The target was a leucine-rich repeat protein from Eubacteriales.

Target sequence: MEITLENGLIMENGVVKSGKNCEGDIVLPEDAKAIAPKAFYNNKKITSLTLPEGLTSIGAYAVSGCKNLAYMLIPGSVTDIGDHGLMKKFESDVGFTHVMENKEYYPLIRCPAGSYVDTFMQQIRQSDSWEDSHGTRHFVEIEYI

Starting minibinder sequence: MNFDKLSIEEKKKIIEVLMKILADLINDADDDELVDEYLEMVKELKENPNDPKFLSKKIKEALPFKERVLEELKKQQ

All structures and effects on binding were predicted computationally, and none was measured.

## Variant 1

Binder aspartate 32 was mutated to lysine and valine 42 to leucine. Asp32 had formed a salt bridge with target Lys20, packed against Tyr41 and hydrogen-bonded to Asn42, while Val42 had touched target Val94. The predicted effect on binding was strongly unfavorable. No reliable complex was obtained. Placing a positive charge beside target Lys20 was a plausible cause, although the mutations were not separated.

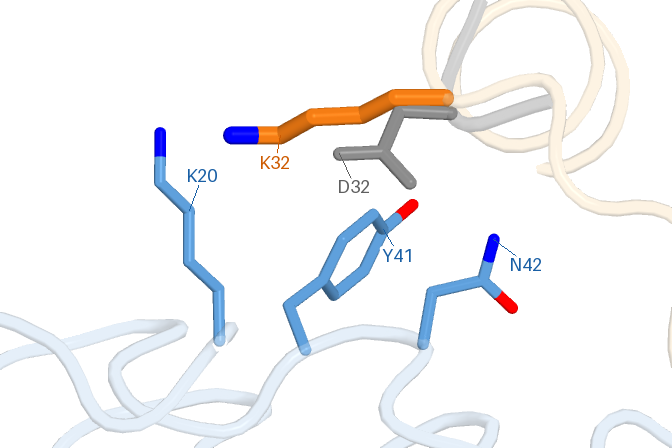
Aspartate 32 to lysine, with the old side chain in gray, the new one in orange, and target Lys20, Tyr41 and Asn42 in blue. In every panel, a dashed line is a polar contact in that particular model; the description keeps to bonds found in a majority of the models.

## Variant 2

Binder lysine 12, which lay against target Phe96 from helix 1, was mutated to arginine. In the model, the variant behaved as a binder equivalent to the running best, still the starting design. Arg12 kept the contact, suggesting that either long side chain could rest on the ring.

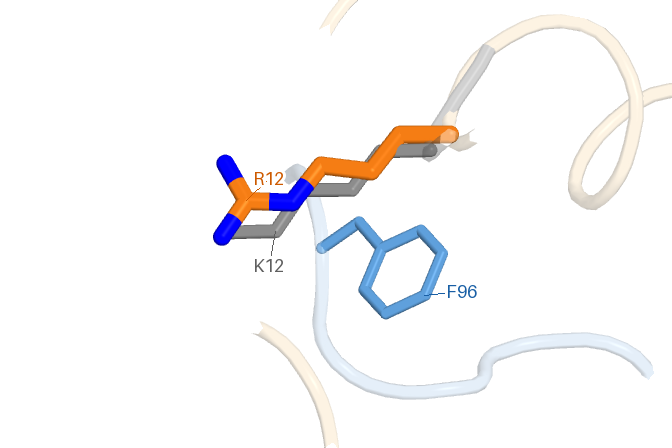
Lysine 12 to arginine, beside target Phe96.

## Variant 3

Binder lysine 12 was mutated to glutamate, aspartate 31 to alanine and lysine 46 to methionine. Lys12 had contacted target Phe96, Asp31 had grazed target Asn42, and Lys46 had paired with target Glu91 while touching Val94. Predicted affinity was lost as a result. The binder could not be placed with confidence, so no new contacts were available to explain the decline.

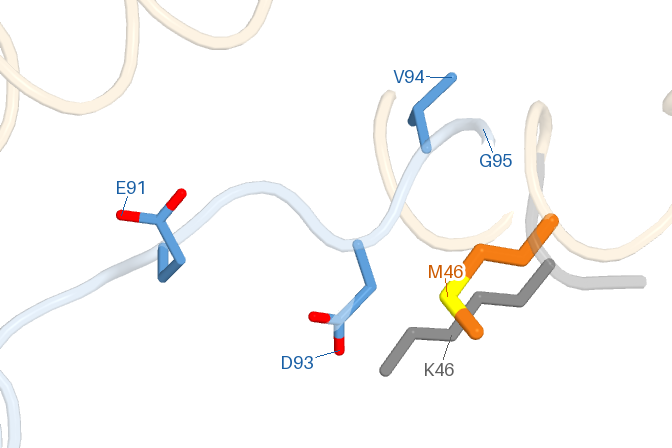
Lysine 46 to methionine, with target Glu91, Asp93, Val94 and Gly95.

## Variant 4

Binder isoleucine 15 was mutated to leucine and valine 42 to lysine; they had packed against target Phe96 and Val94, respectively. The computed effect on binding was favorable, and this variant became the running best. Leu15 stayed on Phe96. Lys42 retained the Val94 contact and engaged both the carboxylate and backbone of target Glu91, while binder Lys46 lost its salt bridge there. Lysine's long stem and charged tip probably suited this mixed surface, though Leu15 may have contributed.

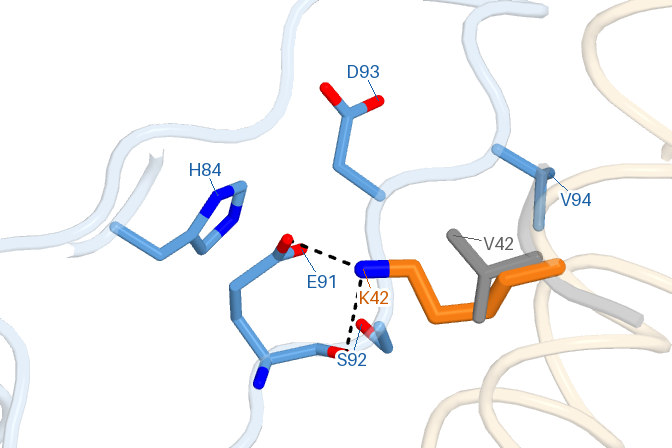
Valine 42 to lysine, with target His84 and Glu91 through Val94.

## Variant 5

Binder glutamate 16 was mutated to alanine, aspartate 31 to serine and leucine 39 to isoleucine. On the target, Glu16 had touched Phe96 and hydrogen-bonded to Thr97, Asp31 had grazed Asn42, and Leu39 had contacted Tyr41 and Phe90. The variant was modelled as an improved binder and was carried forward. Ile39 kept both aromatic contacts, Ser31 remained peripheral, and Ala16 gave up the hydrogen bonds. Binder Ala23 gained contact with target Glu91, and the binder Asp30 backbone bonded to target Asn42, suggesting a subtle reseating that could not be assigned to one mutation.

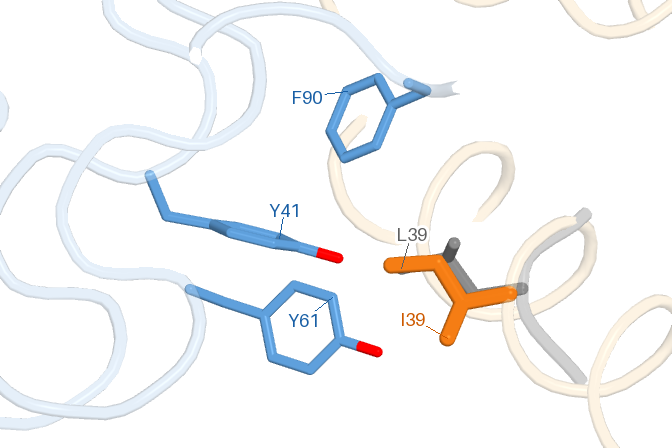
Leucine 39 to isoleucine, with target Tyr41, Tyr61 and Phe90.

## Variant 6

Binder tyrosine 38, in helix 2, was mutated to phenylalanine. It had packed against target Phe90 and hydrogen-bonded to the Glu91 backbone. Predicted affinity fell. Phe38 made only marginal contact with either residue, implying that the hydroxyl both supplied a bond and held the ring in place.

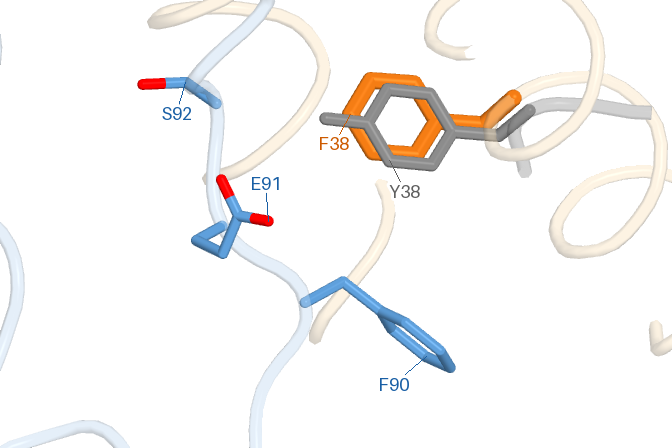
Tyrosine 38 to phenylalanine, with target Phe90, Glu91 and Ser92.

## Variant 7

Binder lysine 12 was mutated to arginine, alanine 29 to valine and leucine 45 to isoleucine. Lys12 and Leu45 had touched target Phe96 and Val94, respectively, and the Ala29 backbone had bonded to target Asn42. The predicted effect on binding was essentially null, and the mutations were not retained. These contacts persisted, and Ile45 also reached Phe96. The bond at position 29 probably survived because it did not involve the side chain.

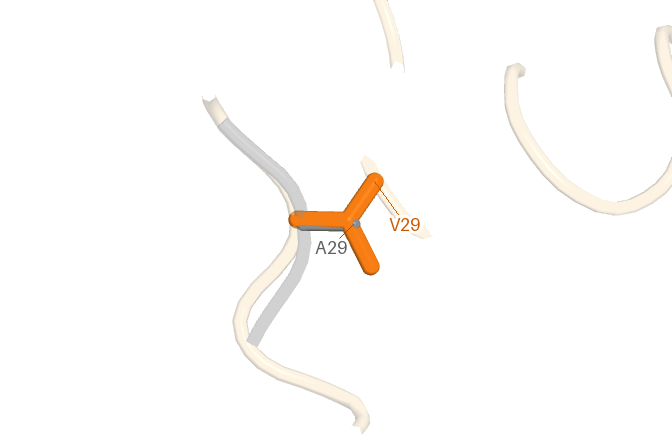
Alanine 29 to valine, with no target residue near enough to be drawn.

## Variant 8

Binder aspartate 28, which formed a salt bridge with target Lys67 from the end of helix 1, was mutated to arginine. The variant behaved as a compromised binder in the prediction. Arg28 lost the bridge and only brushed target Lys44, consistent with these lysines preferring an acidic partner here.

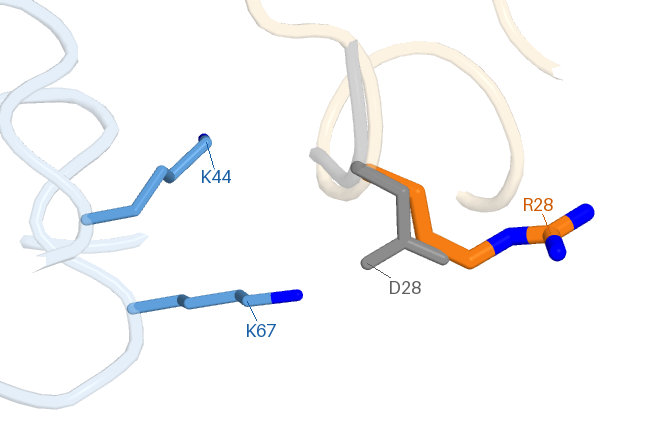
Aspartate 28 to arginine, with target Lys44 and Lys67.

## Variant 9

Binder leucine 15 was mutated to phenylalanine, aspartate 36 to asparagine and lysine 42 to tyrosine. Leu15 had touched target Phe96, while Asp36 and Lys42 had formed salt bridges with target Lys38 and Glu91, respectively. Computed affinity dropped sharply. Phe15 still met Phe96, Asn36 kept a hydrogen bond to target Tyr41, and Tyr42 bonded to target Glu91 and the Asp93 backbone. Both salt bridges were gone, however, and neutral hydrogen bonds may have been poor replacements.

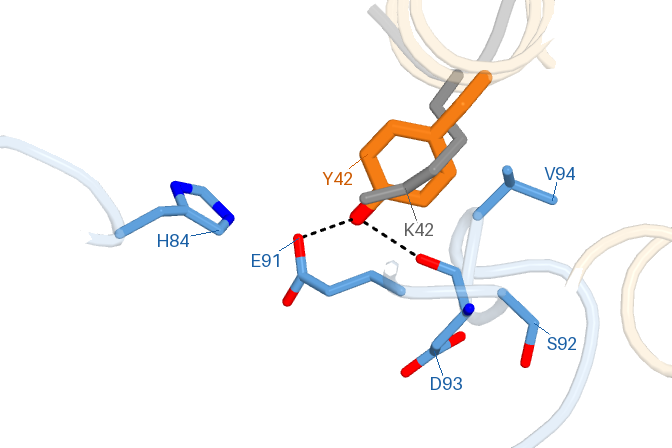
Lysine 42 to tyrosine, with target His84 and Glu91 through Val94.

## Variant 10

Binder aspartate 32 was mutated to proline and proline 49 to threonine. Asp32 had engaged target Lys20, Tyr41 and Asn42, whereas Pro49 had scarcely reached target Phe96. The modelled effect on binding was highly unfavorable. Thr49 packed against Phe96, but Pro32 kept only a glancing contact with Asn42. As in variant 1, removal of the well-connected aspartate was the likelier cause.

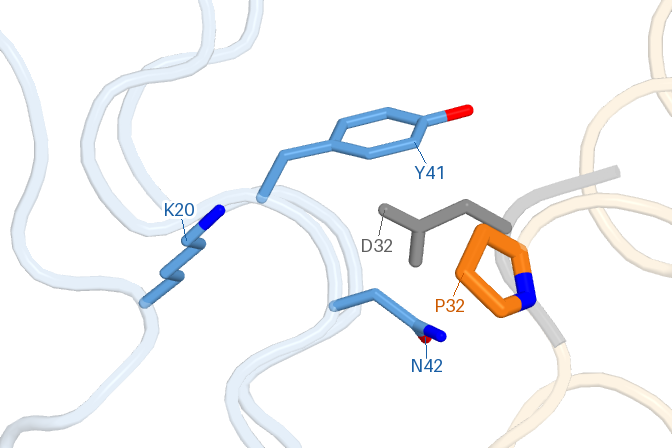
Aspartate 32 to proline, with target Lys20, Tyr41 and Asn42.

## Variant 11

Binder valine 35 was mutated to glutamate and isoleucine 39 to threonine. Both had rested on target Tyr41 and Phe90 from successive turns of helix 2. The variant was predicted to be a severely compromised binder. No dependable binding arrangement emerged, perhaps because burying charged and polar groups against these rings was costly.

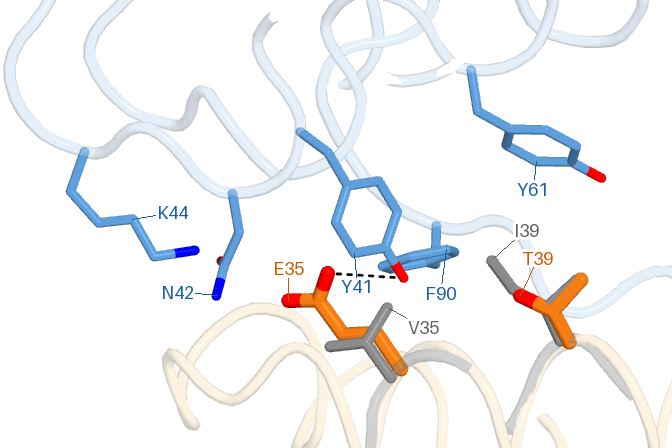
Valine 35 to glutamate and isoleucine 39 to threonine, with target Tyr41, Asn42, Lys44, Tyr61 and Phe90.

## Variant 12

Binder isoleucine 39 was mutated to glutamate and lysine 42 back to valine. Ile39 had contacted target Tyr41 and Phe90, and Lys42 target Glu91 and Val94. Much predicted affinity was lost. Glu39 retained only Phe90 and Val42 only Val94, although binder Lys46 resumed its salt bridge with Glu91. A carboxylate on the aromatic patch and the removal of Lys42 could each have contributed.

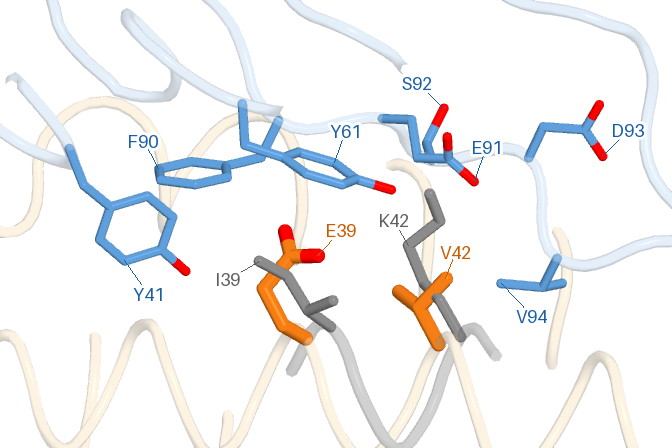
Lysine 42 to valine and isoleucine 39 to glutamate, with target Tyr41, Tyr61 and Phe90 through Val94.

## Variant 13

Binder asparagine 27 was mutated to aspartate, valine 35 to tryptophan and lysine 46 to tyrosine. Asn27 had packed against target Lys89 and Phe90 and bonded to the latter's backbone. Val35 had touched target Tyr41 and Phe90, and Lys46 target Asp93 and Val94. The expected effect on binding was strongly unfavorable. Asp27 traded those contacts for salt bridges with target Lys44 and Lys67, Trp35 stayed on the rings, and Tyr46 met target Gly95. Binder Ile26 lost Phe90 and binder Asp28 lost Lys67, suggesting displacement, possibly by the bulky tryptophan.

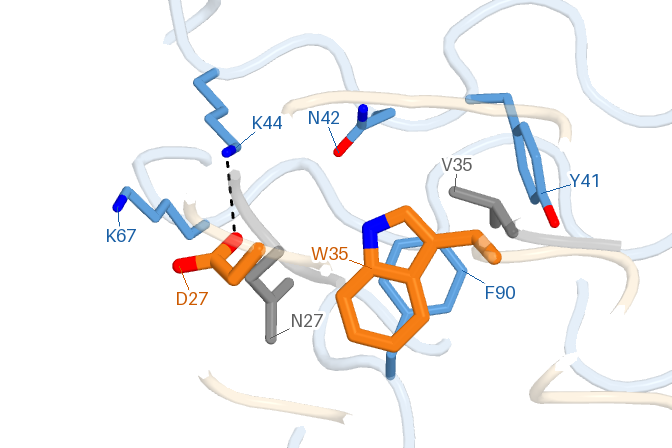
Asparagine 27 to aspartate and valine 35 to tryptophan, with the old binder overlaid on the new pose beside target Tyr41, Asn42, Lys44, Lys67 and Phe90.

## Variant 14

Binder valine 35, which contacted target Tyr41 and Phe90, was mutated to alanine. The variant behaved as an improved binder in the model and became the running best. Ala35 still touched both rings, and backbone bonding to target Asn42 shifted from binder Ala29 and Asp30 to Ser31. The smaller side chain may have let the helix and preceding loop settle more comfortably.

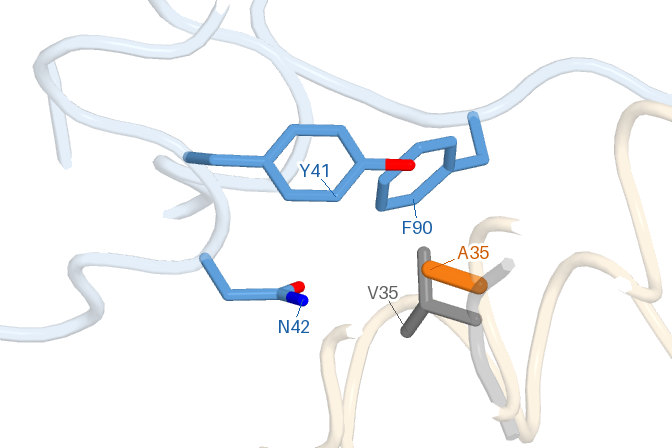
Valine 35 to alanine, with target Tyr41, Asn42 and Phe90.

## Variant 15

Binder lysine 42 was mutated to asparagine. It had stretched along target Glu91 through Val94, pairing with Glu91 and bonding to the Asp93 backbone. Modelled affinity declined. Asn42 hardly reached this loop, supporting the inference that length and positive charge mattered here.

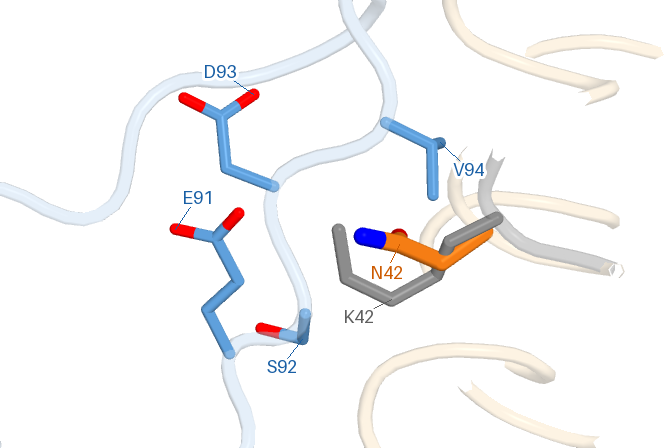
Lysine 42 to asparagine, with target Glu91, Ser92, Asp93 and Val94.

## Variant 16

Binder proline 49, a loop residue in faint contact with target Phe96, was mutated to lysine. The predicted effect on binding was negligible, and the running best was unchanged. Lys49 packed against Phe96 and bonded to the target Gly95 backbone. These added contacts did not explain the neutral result.

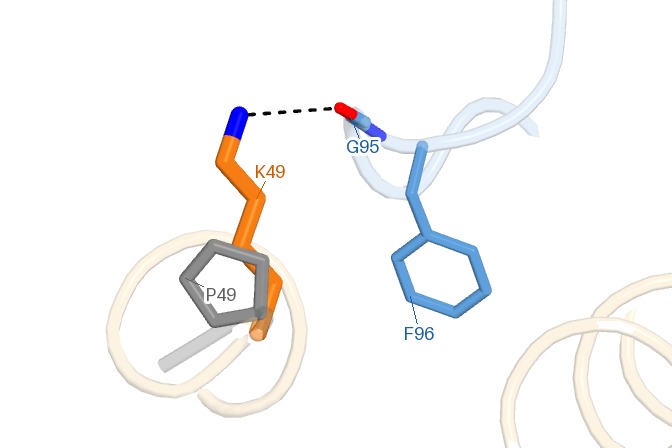
Proline 49 to lysine, with target Gly95 and Phe96.

## Variant 17

Binder alanine 35, seated on target Tyr41 and Phe90, was mutated to proline. The variant was modelled as a greatly weakened binder, and its position on the target was uncertain. Proline lacks the backbone amide hydrogen used in helical bonding and may have distorted helix 2.

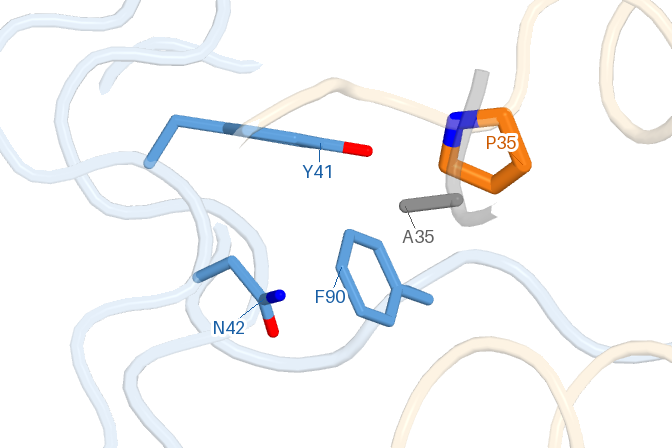
Alanine 35 to proline, with target Tyr41, Asn42 and Phe90.

## Variant 18

Binder alanine 29 was mutated to aspartate and isoleucine 39 to asparagine. The Ala29 backbone had bonded to target Lys44, and Ile39 had packed among target Tyr41, Tyr61 and Phe90. A large loss of predicted affinity followed. Asp29 only skimmed target Asn42 and Lys44, while Asn39 hydrogen-bonded to Tyr41 and packed against Phe90 alone. Reduced nonpolar packing was a likely contributor, as in variants 11 and 12, although position 39 was never changed alone.

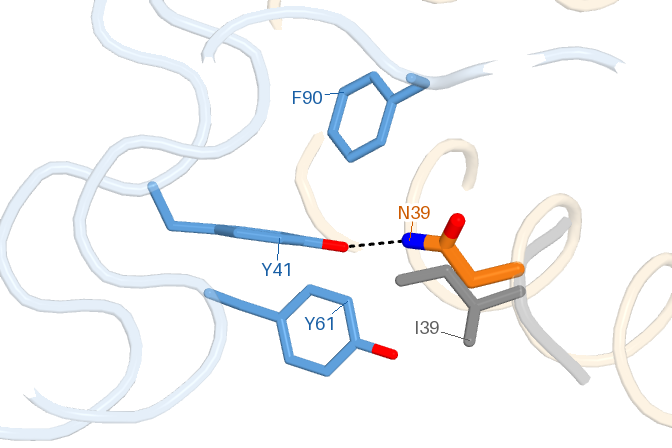
Isoleucine 39 to asparagine, with target Tyr41, Tyr61 and Phe90.

## Final design and target preferences

Variant 14 was the overall best and was predicted to bind far better than the starting design. It carried isoleucine 15 to leucine, glutamate 16 to alanine, aspartate 31 to serine, valine 35 to alanine, leucine 39 to isoleucine and valine 42 to lysine.

Final sequence: MNFDKLSIEEKKKILAVLMKILADLINDADSDELADEYIEMKKELKENPNDPKFLSKKIKEALPFKERVLEELKKQQ

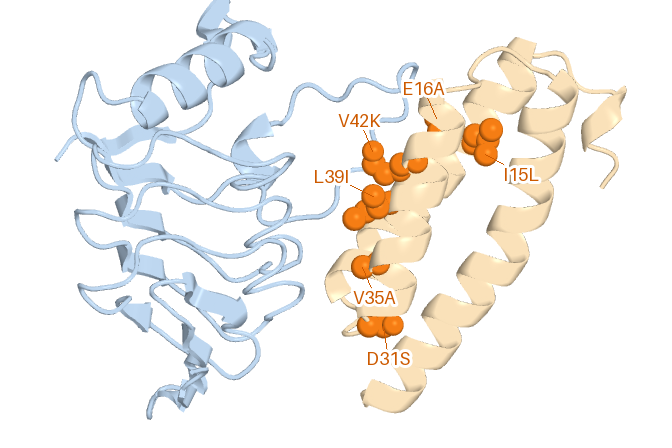
The final complex, with the target in pale blue, the binder in pale orange and side chains that differ from the start as orange spheres.

The predictions favored nonpolar packing against target Tyr41, Tyr61 and Phe90, with a small alanine at binder position 35 and an aliphatic residue such as isoleucine at 39. Along the target loop from Phe90 to Val94, they favored tyrosine at binder position 38, whose hydroxyl reached the backbone, and a long, positively charged lysine at 42. Binder Ile26 and Asn27 also held target Phe90, though neither was tested alone.

Around this center, the best designs kept aspartates at binder positions 28, 32 and 36, opposite target Lys67, Lys20 and Lys38, respectively; only the first was tested in isolation. Extra contacts with target Phe96 brought no evident gain. The predictions disfavored variants that neutralized or reversed those acidic charges, put proline at 32 or 35, placed a bulky or charged residue at 35, made 39 polar, or replaced Tyr38 or Lys42.